# Reshaping a minibinder against a Bacteroidota ATPase

The target is a histidine kinase-, DNA gyrase B-, and HSP90-like ATPase from Bacteroidota, or possibly one domain of it.

Target sequence: MITETTLLTHNGPLSYEAIGLLLNKMTTILDDYGMNITIKKKVYAAIVEGLENIYRHQDVVLDGDIIAHTPIFNLGIDSKNFTISAANSLLNAKVPNLKQRLDLVNSLDRTGLKELYKNTILHNAVNNRGGAGLGIINIAKVSENKIGFSFEKINDKYMLFSIDITICHQ

Starting minibinder, 67 residues: MKKIEKSVKKLFKLRRKIRAALAKLLNGDTSAKDEIKDLLKEFEKIAKDNGNYFFYYAFIDDLAFLD

Computed backbone of the complex, before any changes:
Amino acid sequence: MITETTLLTHNGPLSYEAIGLLLNKMTTILDDYGMNITIKKKVYAAIVEGLENIYRHQDVVLDGDIIAHTPIFNLGIDSKNFTISAANSLLNAKVPNLKQRLDLVNSLDRTGLKELYKNTILHNAVNNRGGAGLGIINIAKVSENKIGFSFEKINDKYMLFSIDITICHQ
Amino acid sequence: MKKIEKSVKKLFKLRRKIRAALAKLLNGDTSAKDEIKDLLKEFEKIAKDNGNYFFYYAFIDDLAFLD
């Protein structure tokens, strides 16, 4: 049995100030564990993308409807892995495209991820989309395993979207 | 507190600008190299001043992935 230790957690809406404080705490924590720089960069990359994703999608939480699930973020560690978990509410209409994107990313090897990244950047530039859709690709790039995800019905309006990211530190 | 918020907001904005400039470079606009260089210099300074140098390191690895 592997015992997981919680290193960092956040429950509730995110501001840029909260993101900055969380990233600073994470830097200190990773330094205290004495992880090599390659592992620290991977964990950092995944956390930045996870927090930005919550930030960009928290409008659902702030809809004024108290039945919408609040965002949750967690960083844990066990003897083999860092585990990053995030959950937020998502409009039902957004689920099919997000699922399709996650399935695609999980089907690709490293070369395929590089191609998808380049194509996404080029597509975003034509459509003035900025960095849309790059976060999941970056997470897949640094993860040793497929991205875990699930959609659970909250009500007729919202799904609970959960994502689990595993990064080996052995 | 408000200083941290402005810095993080700026870092995410700079990341978006660098990604947009990267699209120009991928489309053959080699002048975008200088734009990316200047934006990265500003990004590094703000990340360093915010006490979170790993924001910069992780993004540099992201860019290197495309080589």

Binder helix 1 runs from the target's Tyr16, past acidic Glu49 and Glu52, to hydrophobic Ile121 and Leu122. Binder helix 3 covers the target's Lys41 and Tyr44 and reaches its Tyr117 and Lys141.

All structures and outcomes here are model predictions, not experimental results. Each mutant is made from, and compared with, the parent, meaning the best binder design so far.

## Helix 1 along the target

Phenylalanine 12 to glutamate, with tyrosine 57 to histidine, looks like a large step backward in predicted binding. Phe12 rests against the target's Tyr16, Ile19, Val48 and Glu52, whereas glutamate packs only against Tyr16 and puts a negative charge near Glu52. His57 keeps its contact with target Lys41, so position 12 is the likelier cause, though the pair cannot settle it.

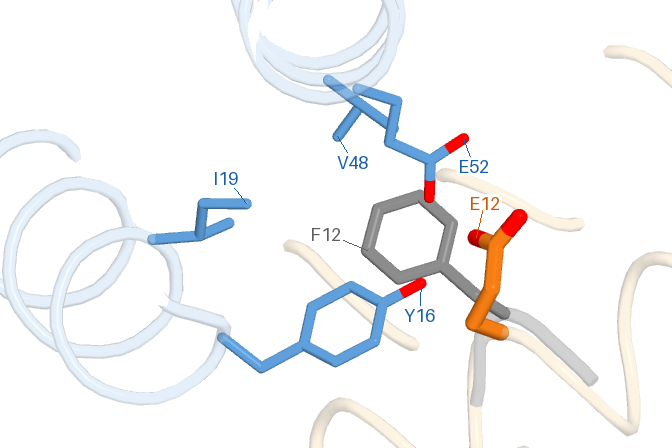
Phenylalanine 12 (gray, old) to glutamate (orange, new), with target Tyr16, Ile19, Val48 and Glu52 in blue. Here and below, any dashes link polar atoms that lie close in one sampled model; the text goes by what most predictions agree on, which may be fewer bonds.

The predicted effect of alanine 23 to leucine plus aspartate 62 to serine is detrimental. Leucine gains contact with target Ala125 and Gly130, but serine gives up a salt bridge to target Lys141, along with packing and a hydrogen bond at Tyr117. The binder's Leu26 also loses its packing, so either mutation could be responsible.

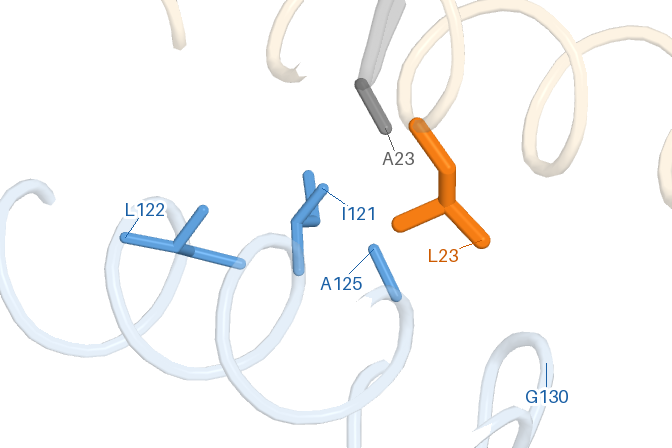
Alanine 23 to leucine, beside target Ile121, Ala125 and Gly130.

Two changes are made to the binder: valine 8 to isoleucine and aspartate 67 to glutamine. Predicted binding is unchanged. The larger Ile8 reaches target Gly20, while position 67 loses a backbone hydrogen bond to target Lys114.

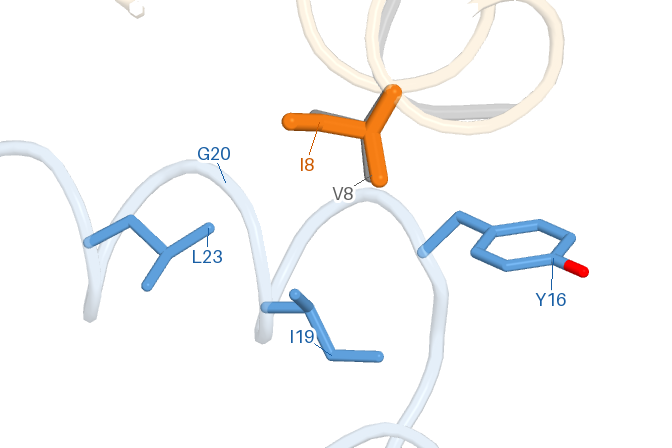
Valine 8 to isoleucine, with target Tyr16, Ile19 and Gly20.

Honestly, the leucine 26 to isoleucine mutant looks like a wash in the model. Both isomers lie against target Lys118 and Leu122, offering similar hydrophobic bulk.

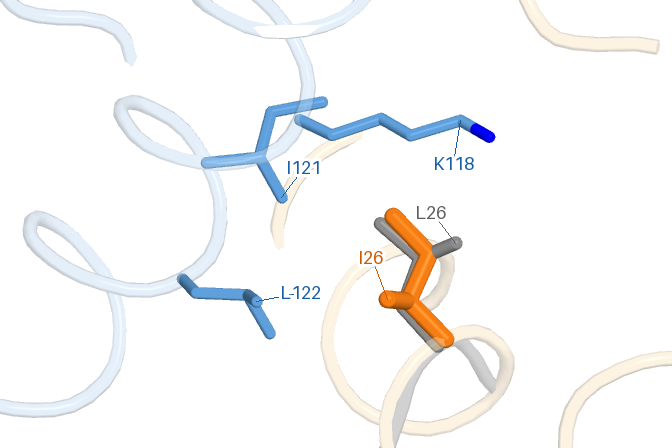
Leucine 26 to isoleucine, near target Lys118, Ile121 and Leu122.

## Helix 3 and its neighbors

The computed effect of alanine 23 to glutamine with phenylalanine 54 to tryptophan is neutral. Gln23 hydrogen-bonds to the backbone of target Leu122, while Trp54 adds packing against target Leu30 and a hydrogen bond to Asp31. Some packing disappears elsewhere, perhaps offsetting these gains.

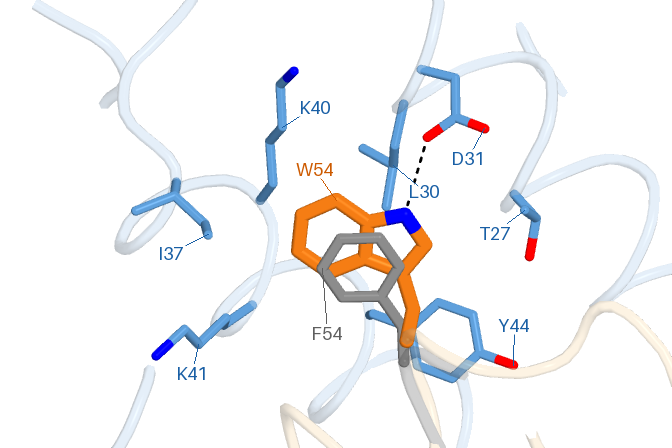
Phenylalanine 54 to tryptophan, among target Leu30, Asp31, Ile37 and Tyr44.

Changing phenylalanine 65 to tyrosine leaves predicted binding about level. Tyrosine forms hydrogen bonds to the target backbone at Arg110 and Lys114 but loses contact with Leu113, apparently an even trade of hydrophobic for polar interactions.

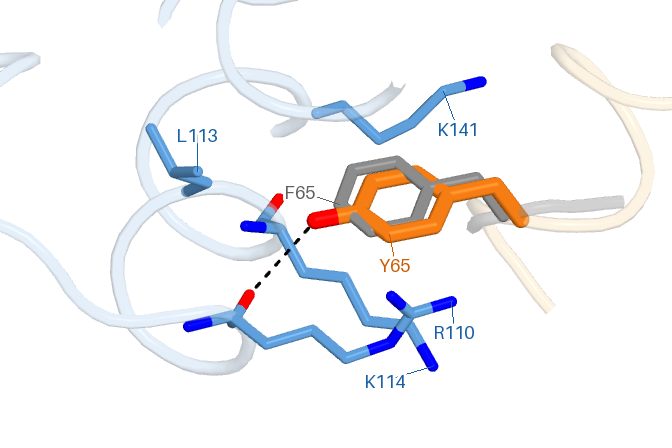
Phenylalanine 65 to tyrosine, with target Arg110, Leu113 and Lys114.

The mutant combining arginine 16 to lysine and leucine 66 to methionine looks like a predicted tie. Binder position 16 only grazes the target either way. Methionine, also hydrophobic, reproduces leucine's contacts with target Tyr117 and Lys118.

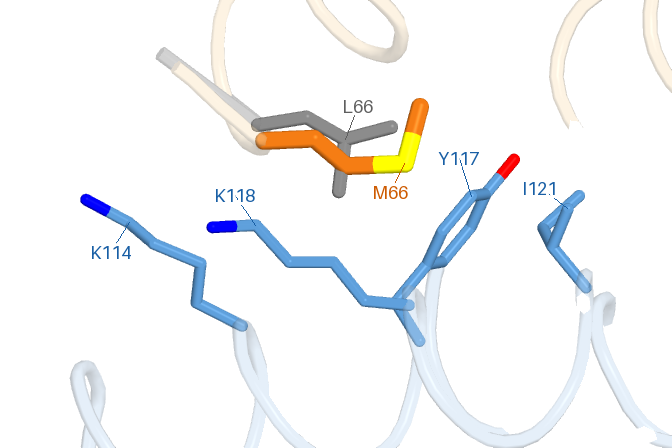
Leucine 66 to methionine, beside target Tyr117 and Lys118.

The effect of asparagine 52 to glutamate on modelled binding is neutral. Asparagine hydrogen-bonds to target Asn24, Thr27 and Tyr44, while glutamate hardly engages the surface. Those bonds may contribute little, as often happens where water can substitute.

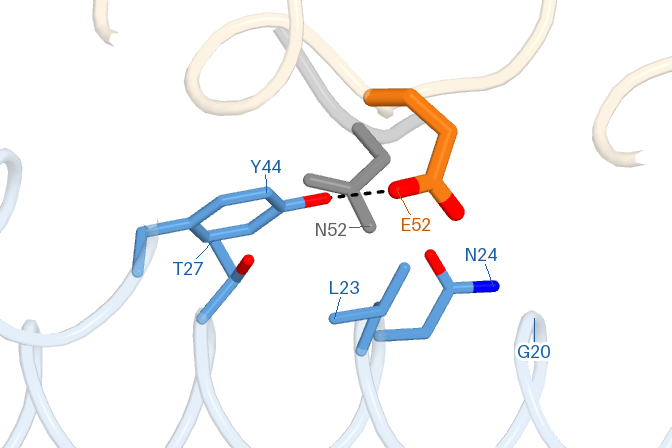
Asparagine 52 to glutamate, near target Asn24, Thr27 and Tyr44.

Another mutant carries asparagine 52 to glutamine and leucine 66 to glycine. The predicted outcome is no change. Glutamine also drops the hydrogen bonds, and glycine has no side chain to lay against target Tyr117 and Lys118. The contacts do not explain why such losses are tolerated.

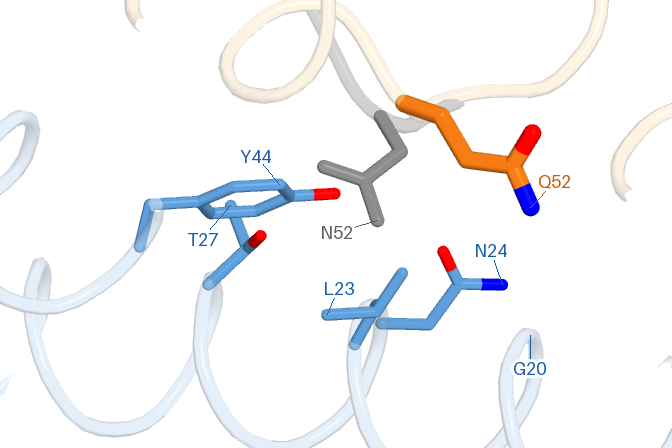
Asparagine 52 to glutamine, with target Gly20, Asn24 and Tyr44.

Asparagine 50 to tyrosine, in helix 2, looks like a wash for computed binding. Asparagine only brushes target Asn24, whereas tyrosine packs against and hydrogen-bonds to both Asn24 and Gly20. Helix 1 sheds some packing, which may cancel the benefit.

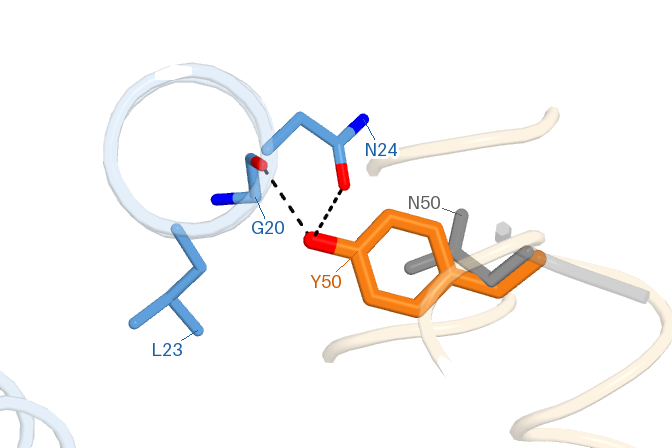
Asparagine 50 to tyrosine, beside target Gly20, Leu23 and Asn24.

Aspartate 62 to tyrosine together with phenylalanine 65 to tryptophan has a neutral predicted effect. Tyr62 loses the salt bridge to target Lys141 but keeps the hydrogen bond and packing at Tyr117 and adds Asn138. Trp65 shifts from target Arg110 toward Tyr117. In this combination, the charge at 62 seems dispensable.

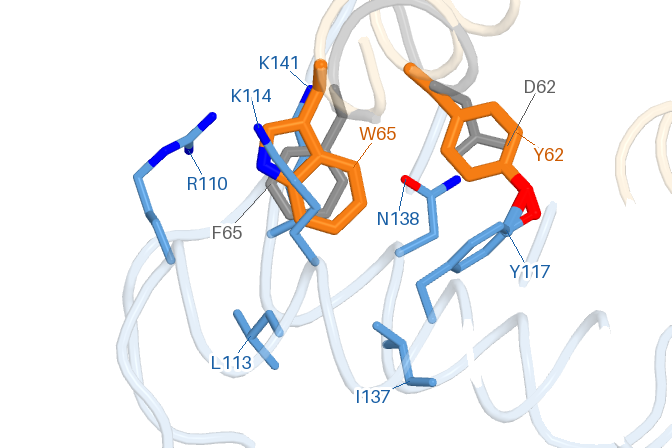
Aspartate 62 to tyrosine and phenylalanine 65 to tryptophan, around target Tyr117, Asn138 and Lys141.

## The hydrophobic contacts of helix 1

A single change is made: phenylalanine 12 to leucine. Predicted binding declines. Leucine still meets target Tyr16 but no longer reaches Ile19, Val48 or Glu52. With no new charge to blame, this suggests that the site needs the ring's size and shape.

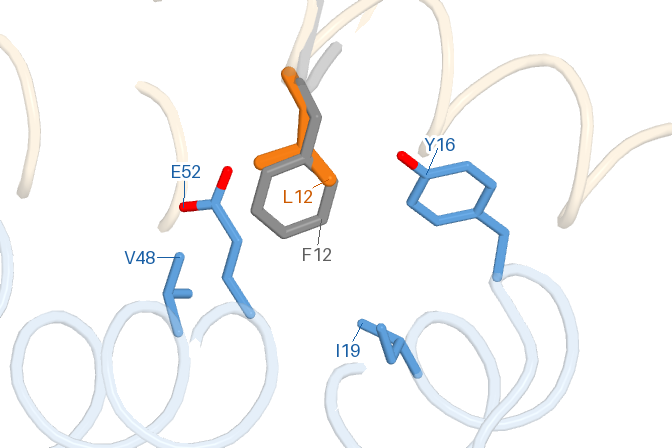
Phenylalanine 12 to leucine, with target Tyr16, Ile19, Val48 and Glu52.

Lysine 2 to serine with leucine 26 to tryptophan looks like an improvement in predicted binding, and this mutant becomes the parent. Position 2 scarcely meets target Glu17 before or after. Trp26 retains target Lys118 and Leu122 and adds Ile121, so its broad ring plausibly covers this patch more fully.

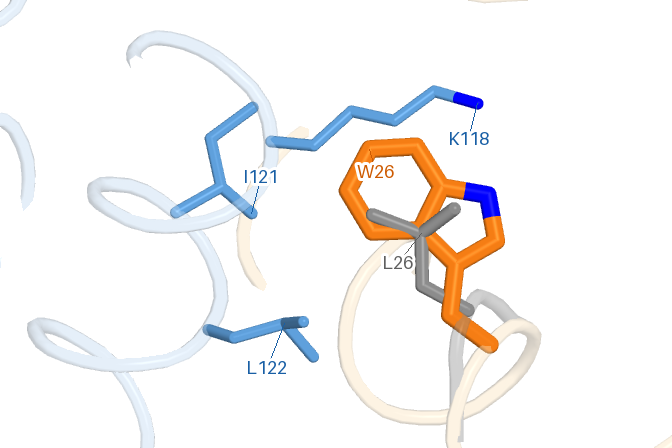
Leucine 26 to tryptophan, against target Lys118, Ile121 and Leu122.

The modelled effect of tryptophan 26 to isoleucine is detrimental. Isoleucine holds target Leu122 but lets go of Lys118 and Ile121. Because Ser2 is still present, this points to tryptophan as the source of the preceding gain, and Trp26 stays.

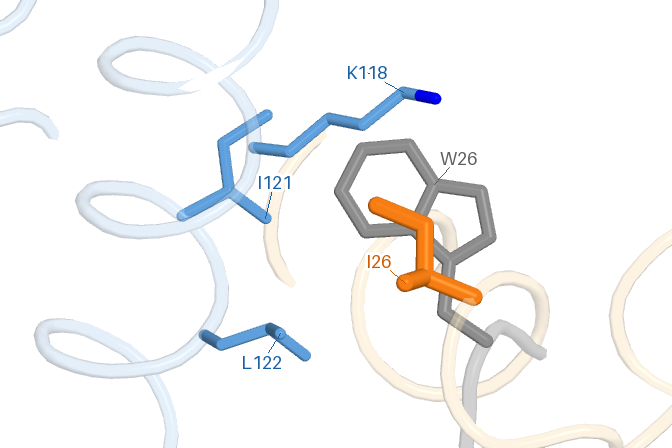
Tryptophan 26 to isoleucine, with target Lys118, Ile121 and Leu122.

## Around the target's Lys41 and Tyr44

Mutating aspartate 61 to glutamate brings a decline in predicted binding. Aspartate forms a salt bridge with target Lys41, while the longer glutamate pairs with Lys141 instead. The binder's Phe55 also comes away from target Tyr44. The placement of this charge seems to matter.

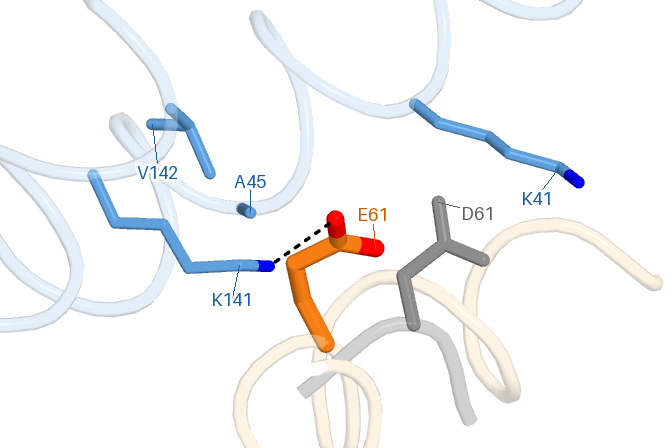
Aspartate 61 to glutamate, near target Lys41, Ala45 and Lys141.

The phenylalanine 54 to leucine mutant looks like an improvement in the model and becomes the parent. Leucine keeps target Thr27, Lys40 and Tyr44 while releasing Ile37. Elsewhere, binder Tyr53 gains a hydrogen bond to target Lys40, and binder Leu66 reaches target Ile121. Since tryptophan brought no evident gain here, a smaller side chain may let helix 3 settle better.

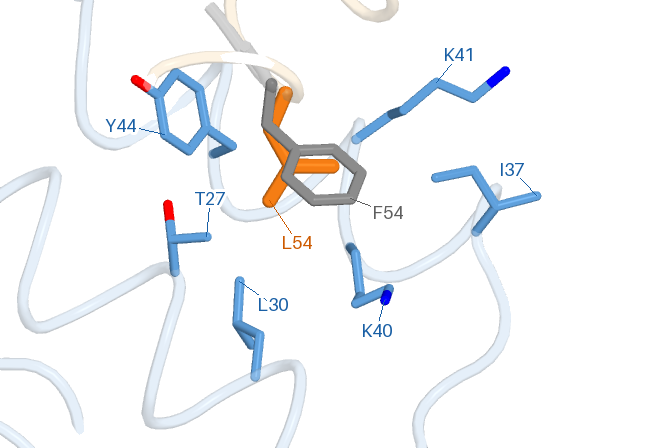
Phenylalanine 54 to leucine, among target Thr27, Ile37, Lys40 and Tyr44.

The predicted effect of asparagine 27 to methionine plus alanine 58 to valine is neutral. Both turn glancing contacts into packing, Met27 with target Leu122 and Val58 with target Lys41, Tyr44 and Ala45. However, binder Tyr53 loses its bond to target Lys40, possibly balancing the additions.

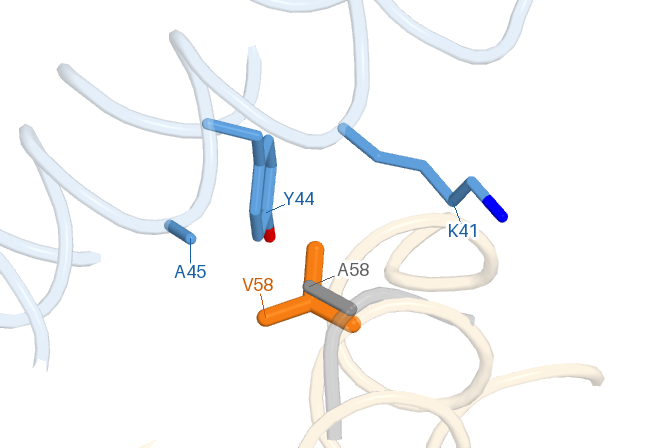
Alanine 58 to valine, beside target Lys41, Tyr44 and Ala45.

## Around the target's Tyr117 and Ile121

The binder receives alanine 23 to glutamate and aspartate 62 to phenylalanine. Computed binding stays about the same. Position 23 trades target Leu122 for Ile121 and Ala125. Phe62 lacks aspartate's polar bonds but lies against target Tyr117 and Asn138, as tyrosine does. Serine lacks that packing, which hints that a ring can stand in for the charge.

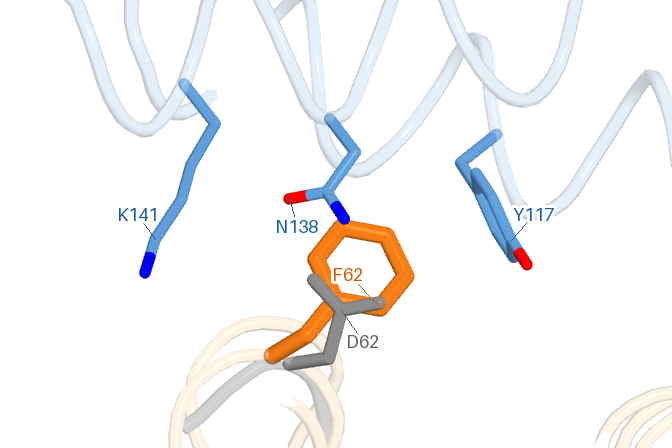
Aspartate 62 to phenylalanine, with target Tyr117, Asn138 and Lys141.

Honestly, arginine 19 to leucine with asparagine 27 to isoleucine looks like a wash for predicted binding. Leu19 forfeits arginine's hydrogen bond to target Tyr117 and only skims Leu134, while position 27 remains at the edge of target Leu122. The arginine's contacts may be expendable.

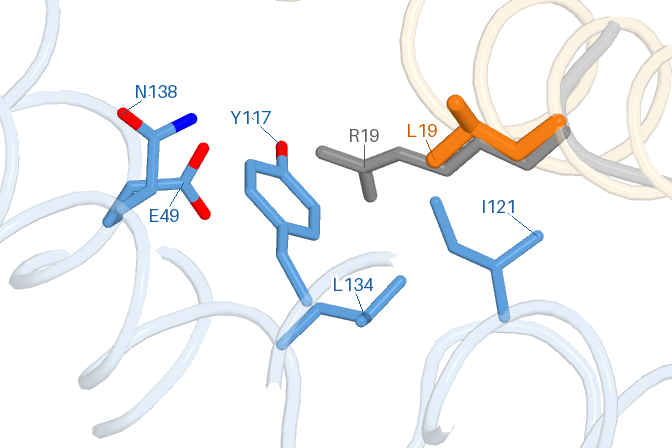
Arginine 19 to leucine, near target Tyr117, Ile121 and Leu134.

## The whole interface

The best design carries lysine 2 to serine, leucine 26 to tryptophan and phenylalanine 54 to leucine. Its predicted binding is far better than that of the starting design, and its interface is modelled with confidence.

Final sequence: MSKIEKSVKKLFKLRRKIRAALAKLWNGDTSAKDEIKDLLKEFEKIAKDNGNYLFYYAFIDDLAFLD

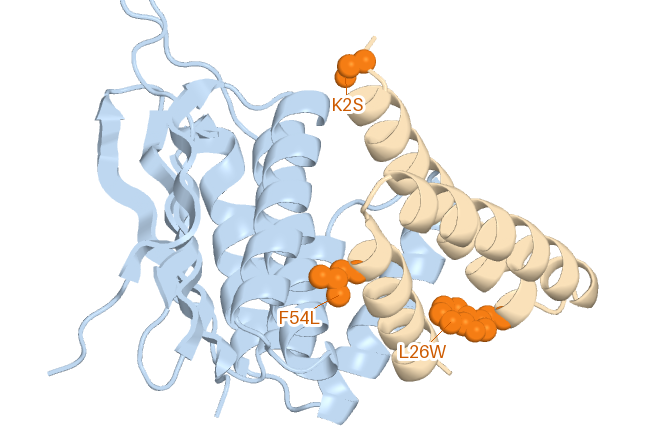
The final complex, with the target pale blue, the binder pale orange and the mutated side chains as orange spheres.

On binder helix 1, the predictions favor large aromatics: Phe12 against target Tyr16 and Val48, and Trp26 across target Lys118, Ile121 and Leu122. Between them, binder Arg15 forms salt bridges with target Glu49 and Glu52, although no mutant tests it.

On helix 3, they favor a medium-sized hydrophobic residue, Leu54, near target Tyr44, and a short acid, Asp61, paired with target Lys41. Position 62 appears to accept aspartate or a ring that keeps contact with target Tyr117, and position 65 tolerates each aromatic tried.

The predictions argue against a smaller or acidic residue at 12, shrinking Trp26, lengthening Asp61, and combining leucine at 23 with serine at 62. Extra hydrogen bonds at 50 or 65 bring no predicted gain.